# Designing an antibody Fv against ribosomal protein uL23

The target was large ribosomal subunit protein uL23 from a Deltaproteobacteria bacterium.

Target sequence: MSEKFTDIIEAPVITEKGTVMRQEGNWYLFRVSKHANKIELRRAIENLFGVHVLEVRTMRVKGKKKHYGNHEYRTSGWKKAMVKLREGETIEVFEGV

Starting Fv, with VH and VL each numbered sequentially: VH: QVQLVQSGAEVKKPGSSVKVSCKASGGTFKRHIASWVRQAPGQGLEWMGWILPVIRWTNYAQKFQGRVIITADESSNTAYMELNSLKSEDTAVYYCAKRKIQVRRPGEEEPNSDLDIWGQGTMVTVSS VL: DIVLTQTPLSLPVSLGDQASISCRSSQSLLDSYGESSLHWYLQKPGQSPKLLIYKASNRFSGVPDRFSGSGSGTDFTLKISRVEAEDLGVYFCSQNRGLLTQTFGAGTKLELK

A model of the two together, with the target as the first chain:
Amino acid sequence: MSEKFTDIIEAPVITEKGTVMRQEGNWYLFRVSKHANKIELRRAIENLFGVHVLEVRTMRVKGKKKHYGNHEYRTSGWKKAMVKLREGETIEVFEGV
Amino acid sequence: QVQLVQSGAEVKKPGSSVKVSCKASGGTFKRHIASWVRQAPGQGLEWMGWILPVIRWTNYAQKFQGRVIITADESSNTAYMELNSLKSEDTAVYYCAKRKIQVRRPGEEEPNSDLDIWGQGTMVTVSS
Amino acid sequence: DIVLTQTPLSLPVSLGDQASISCRSSQSLLDSYGESSLHWYLQKPGQSPKLLIYKASNRFSGVPDRFSGSGSGTDFTLKISRVEAEDLGVYFCSQNRGLLTQTFGAGTKLELK
């Protein structure tokens, strides 16, 4: 049952702004599959970590501009998820950063 | 009750690679960190890296960055460590160990134990 | 990177002695809950390391009460009130603050005089 969820959540996002969001609103940031919807993200986090998700927000992070010869292009971006956990629930992986 | 069982000893030539397996028996890597630590003969413990199998997130010690690949197969409860471009200095016992990710919930007080389960170790000898 | 410095590196004892081992961290190991991510392991000859103390002062299951850990932040101590033959081996402190890195002290060999 955990087999499908490993491809949806790719990595935690650990930044100073993210630390403030965790401390102030219990929001946890993840890099996620670009194809995942909010329903899949909620289920993935709840199953993988055994927590309760109150809200999921997503946003697209744009890729970097690059050149190949005379052609300008942008690398693939990635999808960030903001996941609010039930009050009092935490995930250790974000501590100590 | 829970055991980590590692693959057997290996003898390797310089420049080759080794891949050591670590299988959880009587338990799982779900919500656990699998850590790899080595010990050269007569020396202390040296952390190599870890993986969080549930999301395949890895972190490597700077010394091994570029030479080590840590993976996991969640369906088989097995973690792997591959070390490339072997040198005689890589002769060591390689341990896997695991610890549970701390997830705090209201009304639950689970003991947080660090690397509480260790494998038996795998001797890797690199000789010409 | 966080460096752990253990002292002494070798500690000769007689059975029944009290033993004390120090571990100093180059950075604070306190988390946001006031717990220190500093742990102690014993490696007996020919064996894998075994966890003794986690989060500075908590004895792991099955560890005798003659072992105690203390300290917070950067300075930590492991004490053995009455050394027994089964306590001989190498003691390591370790830190895993934030799961980003994990490091070990150099070890302290507890051995008979």

All structures and effects on binding described here were predicted by a model, and none was measured in a laboratory.

## Candidate 1

The replacements were VH R99F and V103Y, both in CDR-H3. R99 had formed a salt bridge with target E92, and V103 had rested against target V51.

The candidate was far less likely to bind, by the model, and was discarded. No reliable binding arrangement emerged. Removing the charge pair or crowding the valine's site with an aromatic ring could each have been responsible.

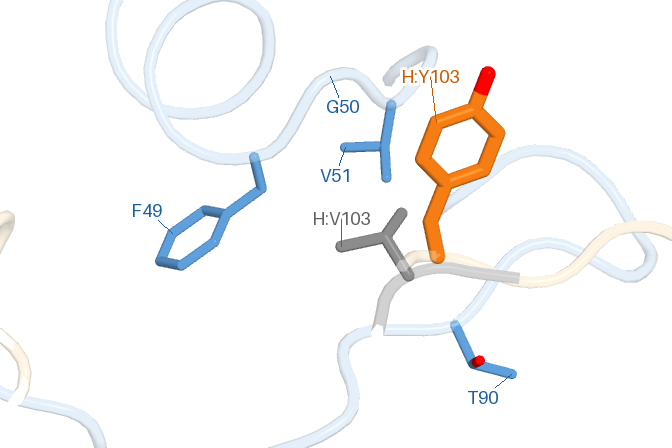
VH V103Y near target F49, G50, V51 and T90, with the old side chain gray, the new one orange and target residues blue. Throughout, dashed lines are the polar contacts of just the one model drawn; the text follows the consensus of the predictions, so the two can differ.

## Candidate 2

This candidate combined VH R31K and Q102L with VL Y33D and L100G. VH R31 had hydrogen-bonded to the backbone of target N47 and L48 and packed against L48 and F49, while VH Q102 had gripped target E92 through packing and backbone hydrogen bonds. VL Y33 had grazed target T90 and E95, and VL L100 had contacted target V97.

In silico performance was about level, so the parent sequence stayed. VH K31 and VL G100 only brushed the target, and VL D33 had no stable contact. VH L102 kept the bond between its backbone and that of target E92. VL L99 left E92 but gained target I14 and a backbone bond to E95, perhaps offsetting the losses.

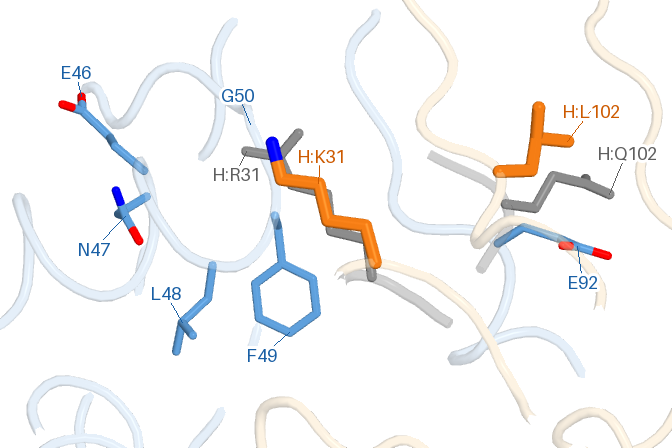
VH R31K and Q102L beside target E46 to G50 and E92.

## Candidate 3

CDR-H2 received VH V54N and W57S. V54 had lain against target L48 and F49, and W57 had covered target P12, I14 and V93.

The pair underperformed in silico and was dropped. VH N54 retained only target L48, and VH S57 only target P12. VH R56 lost its salt bridge to target D7, although VH E74 gained a hydrogen bond to target T6. Small polar side chains probably covered this hydrophobic surface poorly.

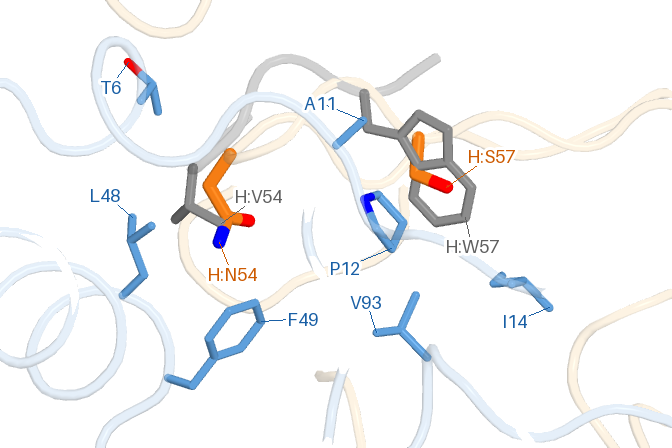
VH V54N and W57S with target T6, P12, I14, L48, F49 and V93.

## Candidate 4

VH I55W was paired with VH R104P. I55 had nestled against target I9, A11 and P12, and the backbone of R104 had bonded to that of target T90.

By the model, binding became much less likely, and the parent sequence was retained. The complex could not be placed with confidence. Tryptophan may have been too bulky, or proline, which is rigid and lacks an amide hydrogen, may have disturbed the backbone pairing.

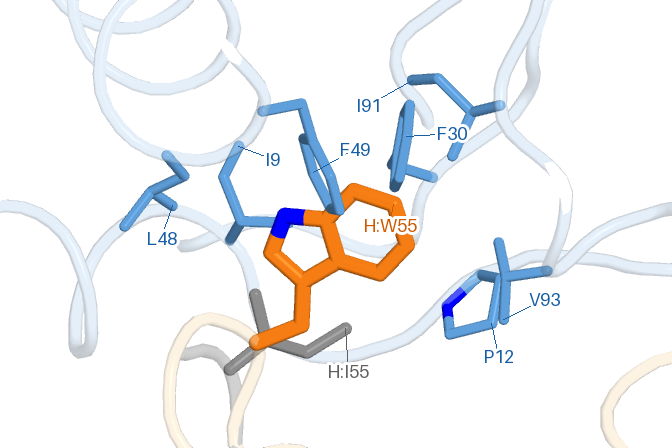
VH I55W, overlaid on the parent's pose, among target I9, P12, L48, F49 and V93.

## Candidate 5

VL L99G and L100E altered CDR-L3, where L99 had touched target E92 and V93, and L100 target V97.

The predicted likelihood of binding hardly moved, and neither replacement was kept. Both new residues merely skimmed the target. VH W57 gained target F94, while VH Q102 lost a hydrogen bond to target E92. The leucines' packing appeared dispensable at this stage.

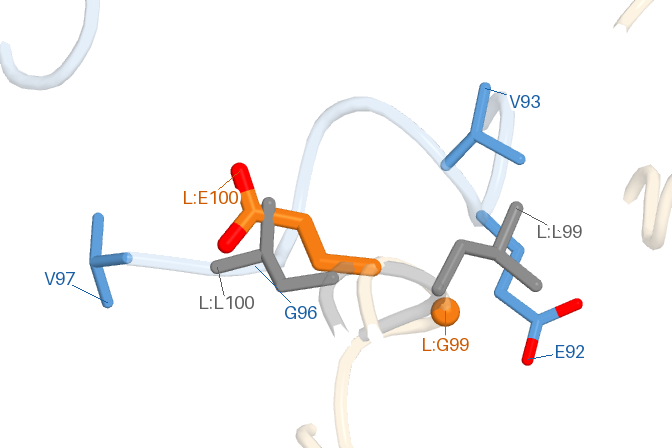
VL L99G and L100E near target E92, V93, G96 and V97, with the old binder overlaid on the new pose.

## Candidate 6

The replacements were VH R31L and V54A. Both original residues had packed against target L48 and F49, and R31 had also bonded to the backbone of target N47 and L48.

This candidate outperformed the parent sequence in silico and took its place. VH L31 kept the packing without the hydrogen bonds, and VH A54 lightly touched target T6 and L48. VH W57 traded target V93 for A11. Leucine plausibly suited the nonpolar patch, and alanine may have eased the fit, but their effects were not separated.

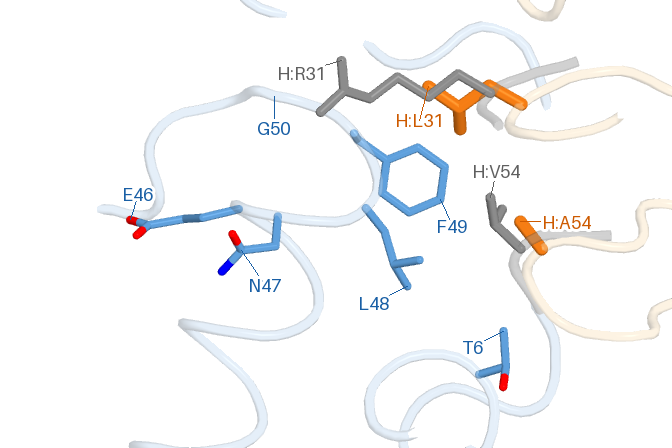
VH R31L and V54A with target T6 and E46 to G50.

## Candidate 7

VH Q102N shortened the residue that packed and hydrogen-bonded with target E92. It came with VL Y33F, at a tyrosine that had grazed target R22 and T90.

The model rated this candidate less likely to bind, and it was set aside. VH N102 preserved the E92 contacts, VL F33 settled against target T90 and E95, and VH W57 moved from target A11 to V93. These contacts did not explain the decline.

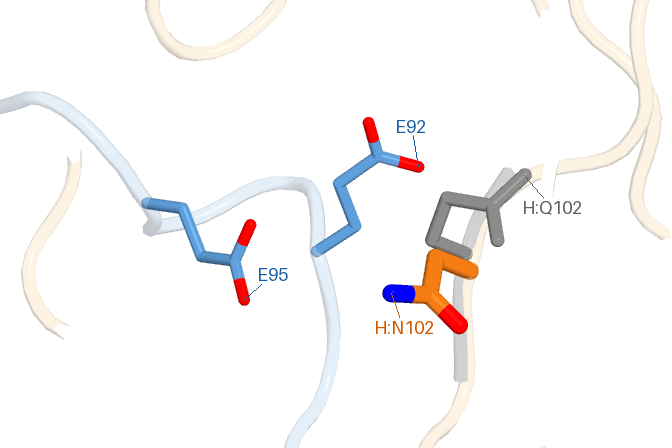
VH Q102N near target E92 and E95.

## Candidate 8

VH I55Q accompanied VL R97V, L99H and L100I. VH I55 had contacted target I9. In VL, R97 had leaned on target V97, L99 had leaned on E92, and L100 had just reached I14.

The combination underperformed badly in silico and was rejected. It yielded no dependable pose. A polar glutamine beside target I9 was one possible cause, though the VL replacements could equally have contributed.

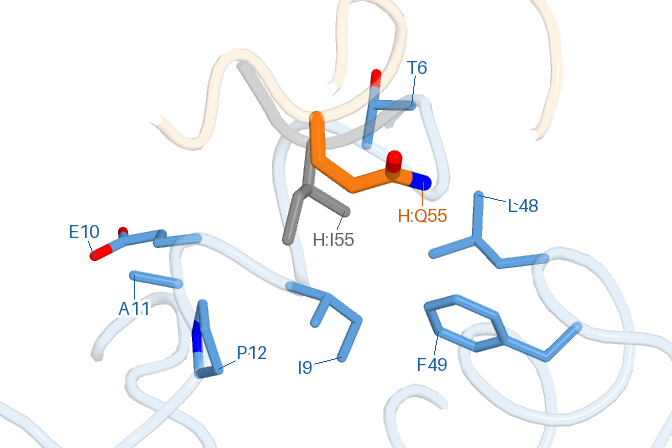
VH I55Q among target T6, I9, P12, L48 and F49.

## Candidate 9

The replacements were VH R104N and VL L99W. VH R104 had paired its backbone with target T90, and VL L99 had packed against target E92.

Binding was far less likely, by the model, leaving the parent sequence unchanged. No trustworthy complex was found. Asparagine could in principle have kept the backbone bond, so the cause may have been tryptophan's bulk or an altered CDR-H3 shape.

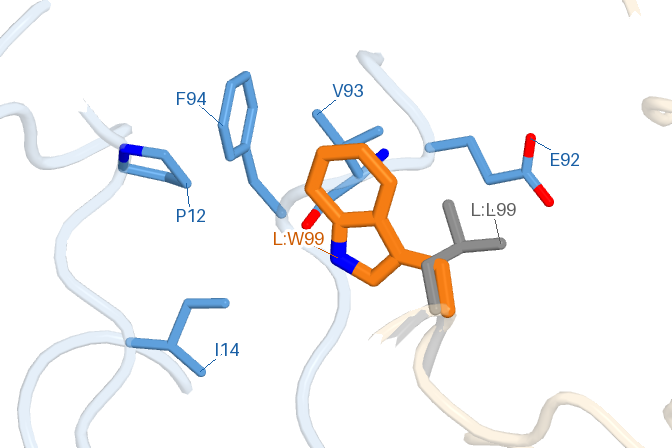
VL L99W, overlaid on the parent's pose, near target P12, I14 and E92 to F94.

## Candidate 10

VH L31K changed the leucine lying on target L48 and F49, and VH Q102L changed the glutamine bonded to target E92.

The candidate underperformed in silico and was not adopted. VH K31 lost target F49, and VH L102 lost a hydrogen bond to E92 while keeping its backbone pairing. Despite new packing by VH W50, A54 and I55, the salt bridges from VH R56 to target D7 and VH R99 to target E92 disappeared. A looser hold on E92 may have contributed, although both residues had been tolerated in candidate 2.

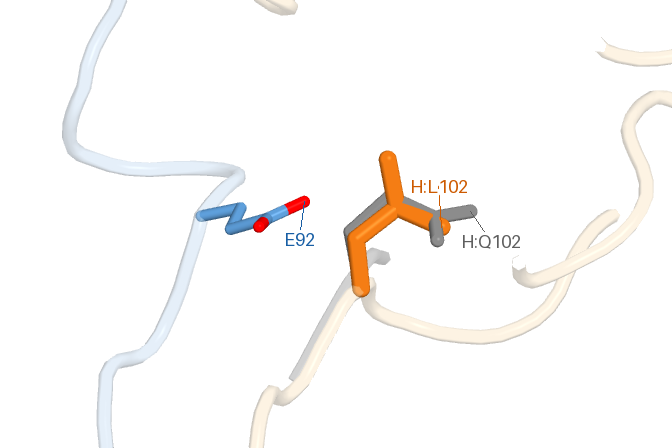
VH Q102L beside target E92.

## Candidate 11

VH Q102K placed a positive charge at the position holding target E92, while VL R97L removed an arginine that had touched target V97.

The model judged binding less likely, so the parent sequence stood. VH K102 kept the existing contacts but formed no salt bridge with target E92. VL L97 lost steady contact, although VL Y33 gained a hydrogen bond to target T90. Losing the arginine near the target's acidic tail may have been the cost.

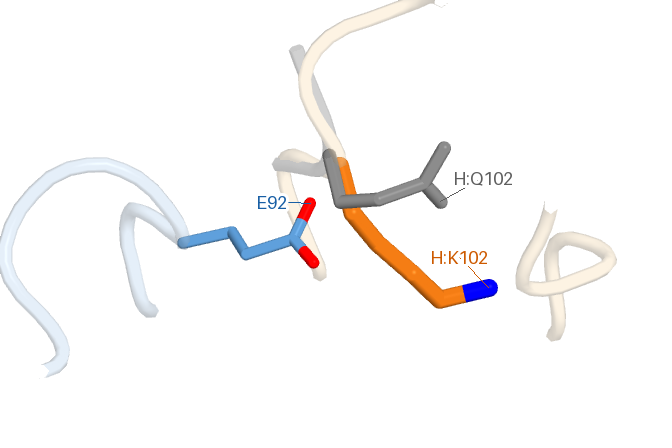
VH Q102K beside target E92.

## Candidate 12

The replacements were VL Y33Q and G98K. Y33 had brushed target R22 and T90, and G98 had brushed target E95.

The pair outperformed the parent sequence in silico and was carried forward. VL Q33 still only grazed target T90, but VL K98 packed against target G96. VH W50 and W57 gained target V93, and VH V103 gained target V51. The VH R56 salt bridge to target D7 was lost, as was VL L99's packing on target E92. Better hydrophobic seating may have outweighed these losses.

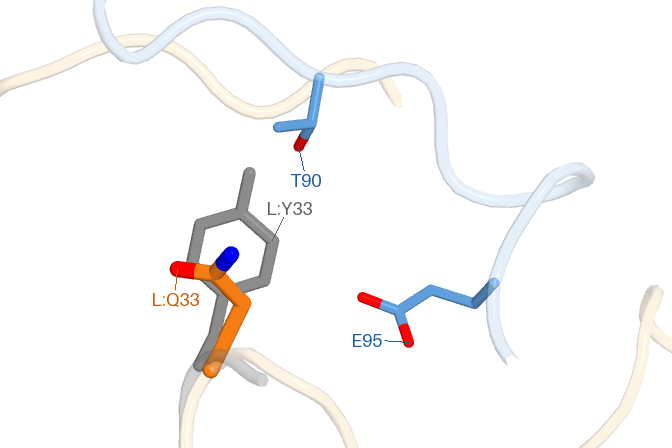
VL Y33Q near target T90 and E95, with the old binder overlaid on the new pose.

## Candidate 13

VH R56K and VL Q33R changed peripheral residues. VH R56 had skimmed target T6 and D7, and VL Q33 target T90.

In silico, the candidate roughly matched the parent sequence, which was retained. Neither new side chain made lasting contact, suggesting that little had depended on those faint interactions.

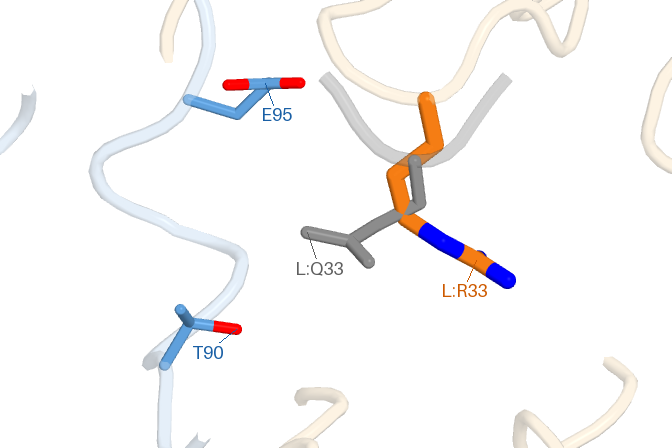
VL Q33R near target T90 and E95.

## Candidate 14

VH K30S, L31R and Q102N were combined with VL S32R. VH K30 had made no stable contact, VH L31 had covered target L48 and F49, and VH Q102 had held target E92. VL S32 had hydrogen-bonded to target E95.

This candidate was more likely to bind, by the model, and became the parent sequence. VL R32 formed a salt bridge with target E95, despite lying near the positive target R22. VL R97 gave up its own bridge to E95, and VL D31 no longer sat unfavorably close to that glutamate.

VH S30 remained free, the restored VH R31 bonded to the backbone of target N47, and VH N102 hydrogen-bonded to target E92 through both backbone and side chain. VH I33 took over from VH I101 on target V93. Better charge pairing at E95 was a plausible explanation, but no replacement was isolated, and Q102N had also appeared in the weaker candidate 7.

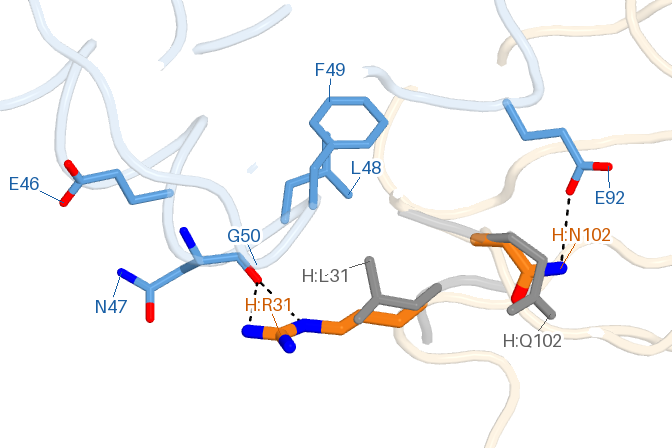
VH Q102N and L31R with target E92 and E46 to G50.

## Candidate 15

VH R31P, I33V and R99L were joined by VL L99T. In VH, R31 had bonded to target N47, I33 had touched target V93, and R99 had formed the salt bridge with target E92. VL L99 had packed against target F94 and V97 and paired its backbone with E95.

The candidate underperformed by a wide margin in silico and was discarded. VH P31 rested on target L48, VH V33 and L99 had no steady contacts, and VL T99 kept only the backbone bond. Losing the E92 salt bridge along with hydrophobic packing probably accounted for much of the fall.

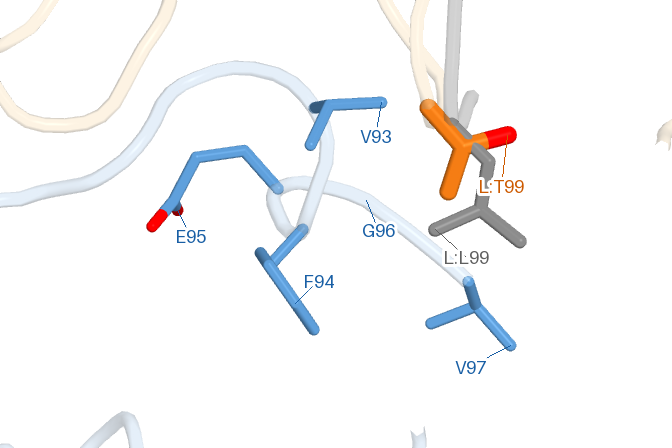
VL L99T beside target V93 to V97.

## The final design

Candidate 14 was the best overall and far outperformed the starting Fv in silico, with a confidently predicted interface. It carried VH K30S, V54A and Q102N and VL S32R, Y33Q and G98K, while VH position 31 had returned to arginine.

Final sequence: VH: QVQLVQSGAEVKKPGSSVKVSCKASGGTFSRHIASWVRQAPGQGLEWMGWILPAIRWTNYAQKFQGRVIITADESSNTAYMELNSLKSEDTAVYYCAKRKINVRRPGEEEPNSDLDIWGQGTMVTVSS VL: DIVLTQTPLSLPVSLGDQASISCRSSQSLLDRQGESSLHWYLQKPGQSPKLLIYKASNRFSGVPDRFSGSGSGTDFTLKISRVEAEDLGVYFCSQNRKLLTQTFGAGTKLELK

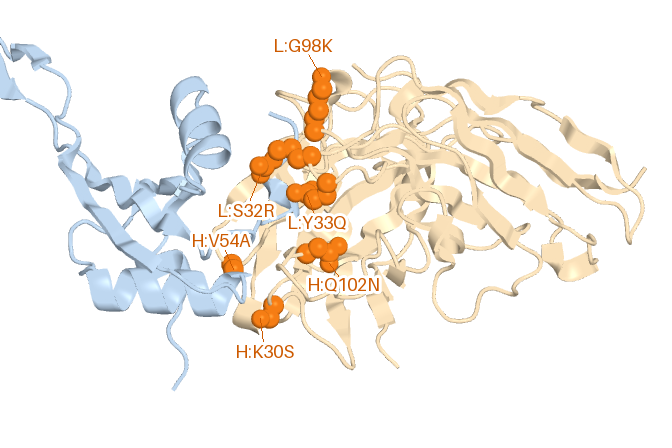
The final complex, with the target pale blue, the binder pale orange and side chains differing from the start as orange spheres.

## What the predictions favored

The predictions favored positive partners for the target's glutamates: VH R99 and VL K55 at E92, VL R32 at E95, and VH R105 at E89. Backbone pairing accompanied these charges, from VH N102 to target E92, VH R104 to T90, and VL L99 to E95.

Nonpolar surfaces called for well-fitted hydrophobic side chains. VH W57 covered target P12, I14, V93 and F94, helped at V93 by VH I33 and W50. VH I55, I101 and V103 met target I9, F49 and V51, respectively. A small alanine suited VH position 54, and arginine and leucine each appeared in improved candidates at VH position 31.

Since replacements always came in groups, the cautions were inferences. The predictions argued against removing the charge at VH R99, changing VH R104, putting large aromatics at VH positions 55 and 103 or VL position 99, and introducing polar residues at VH positions 54, 55 and 57.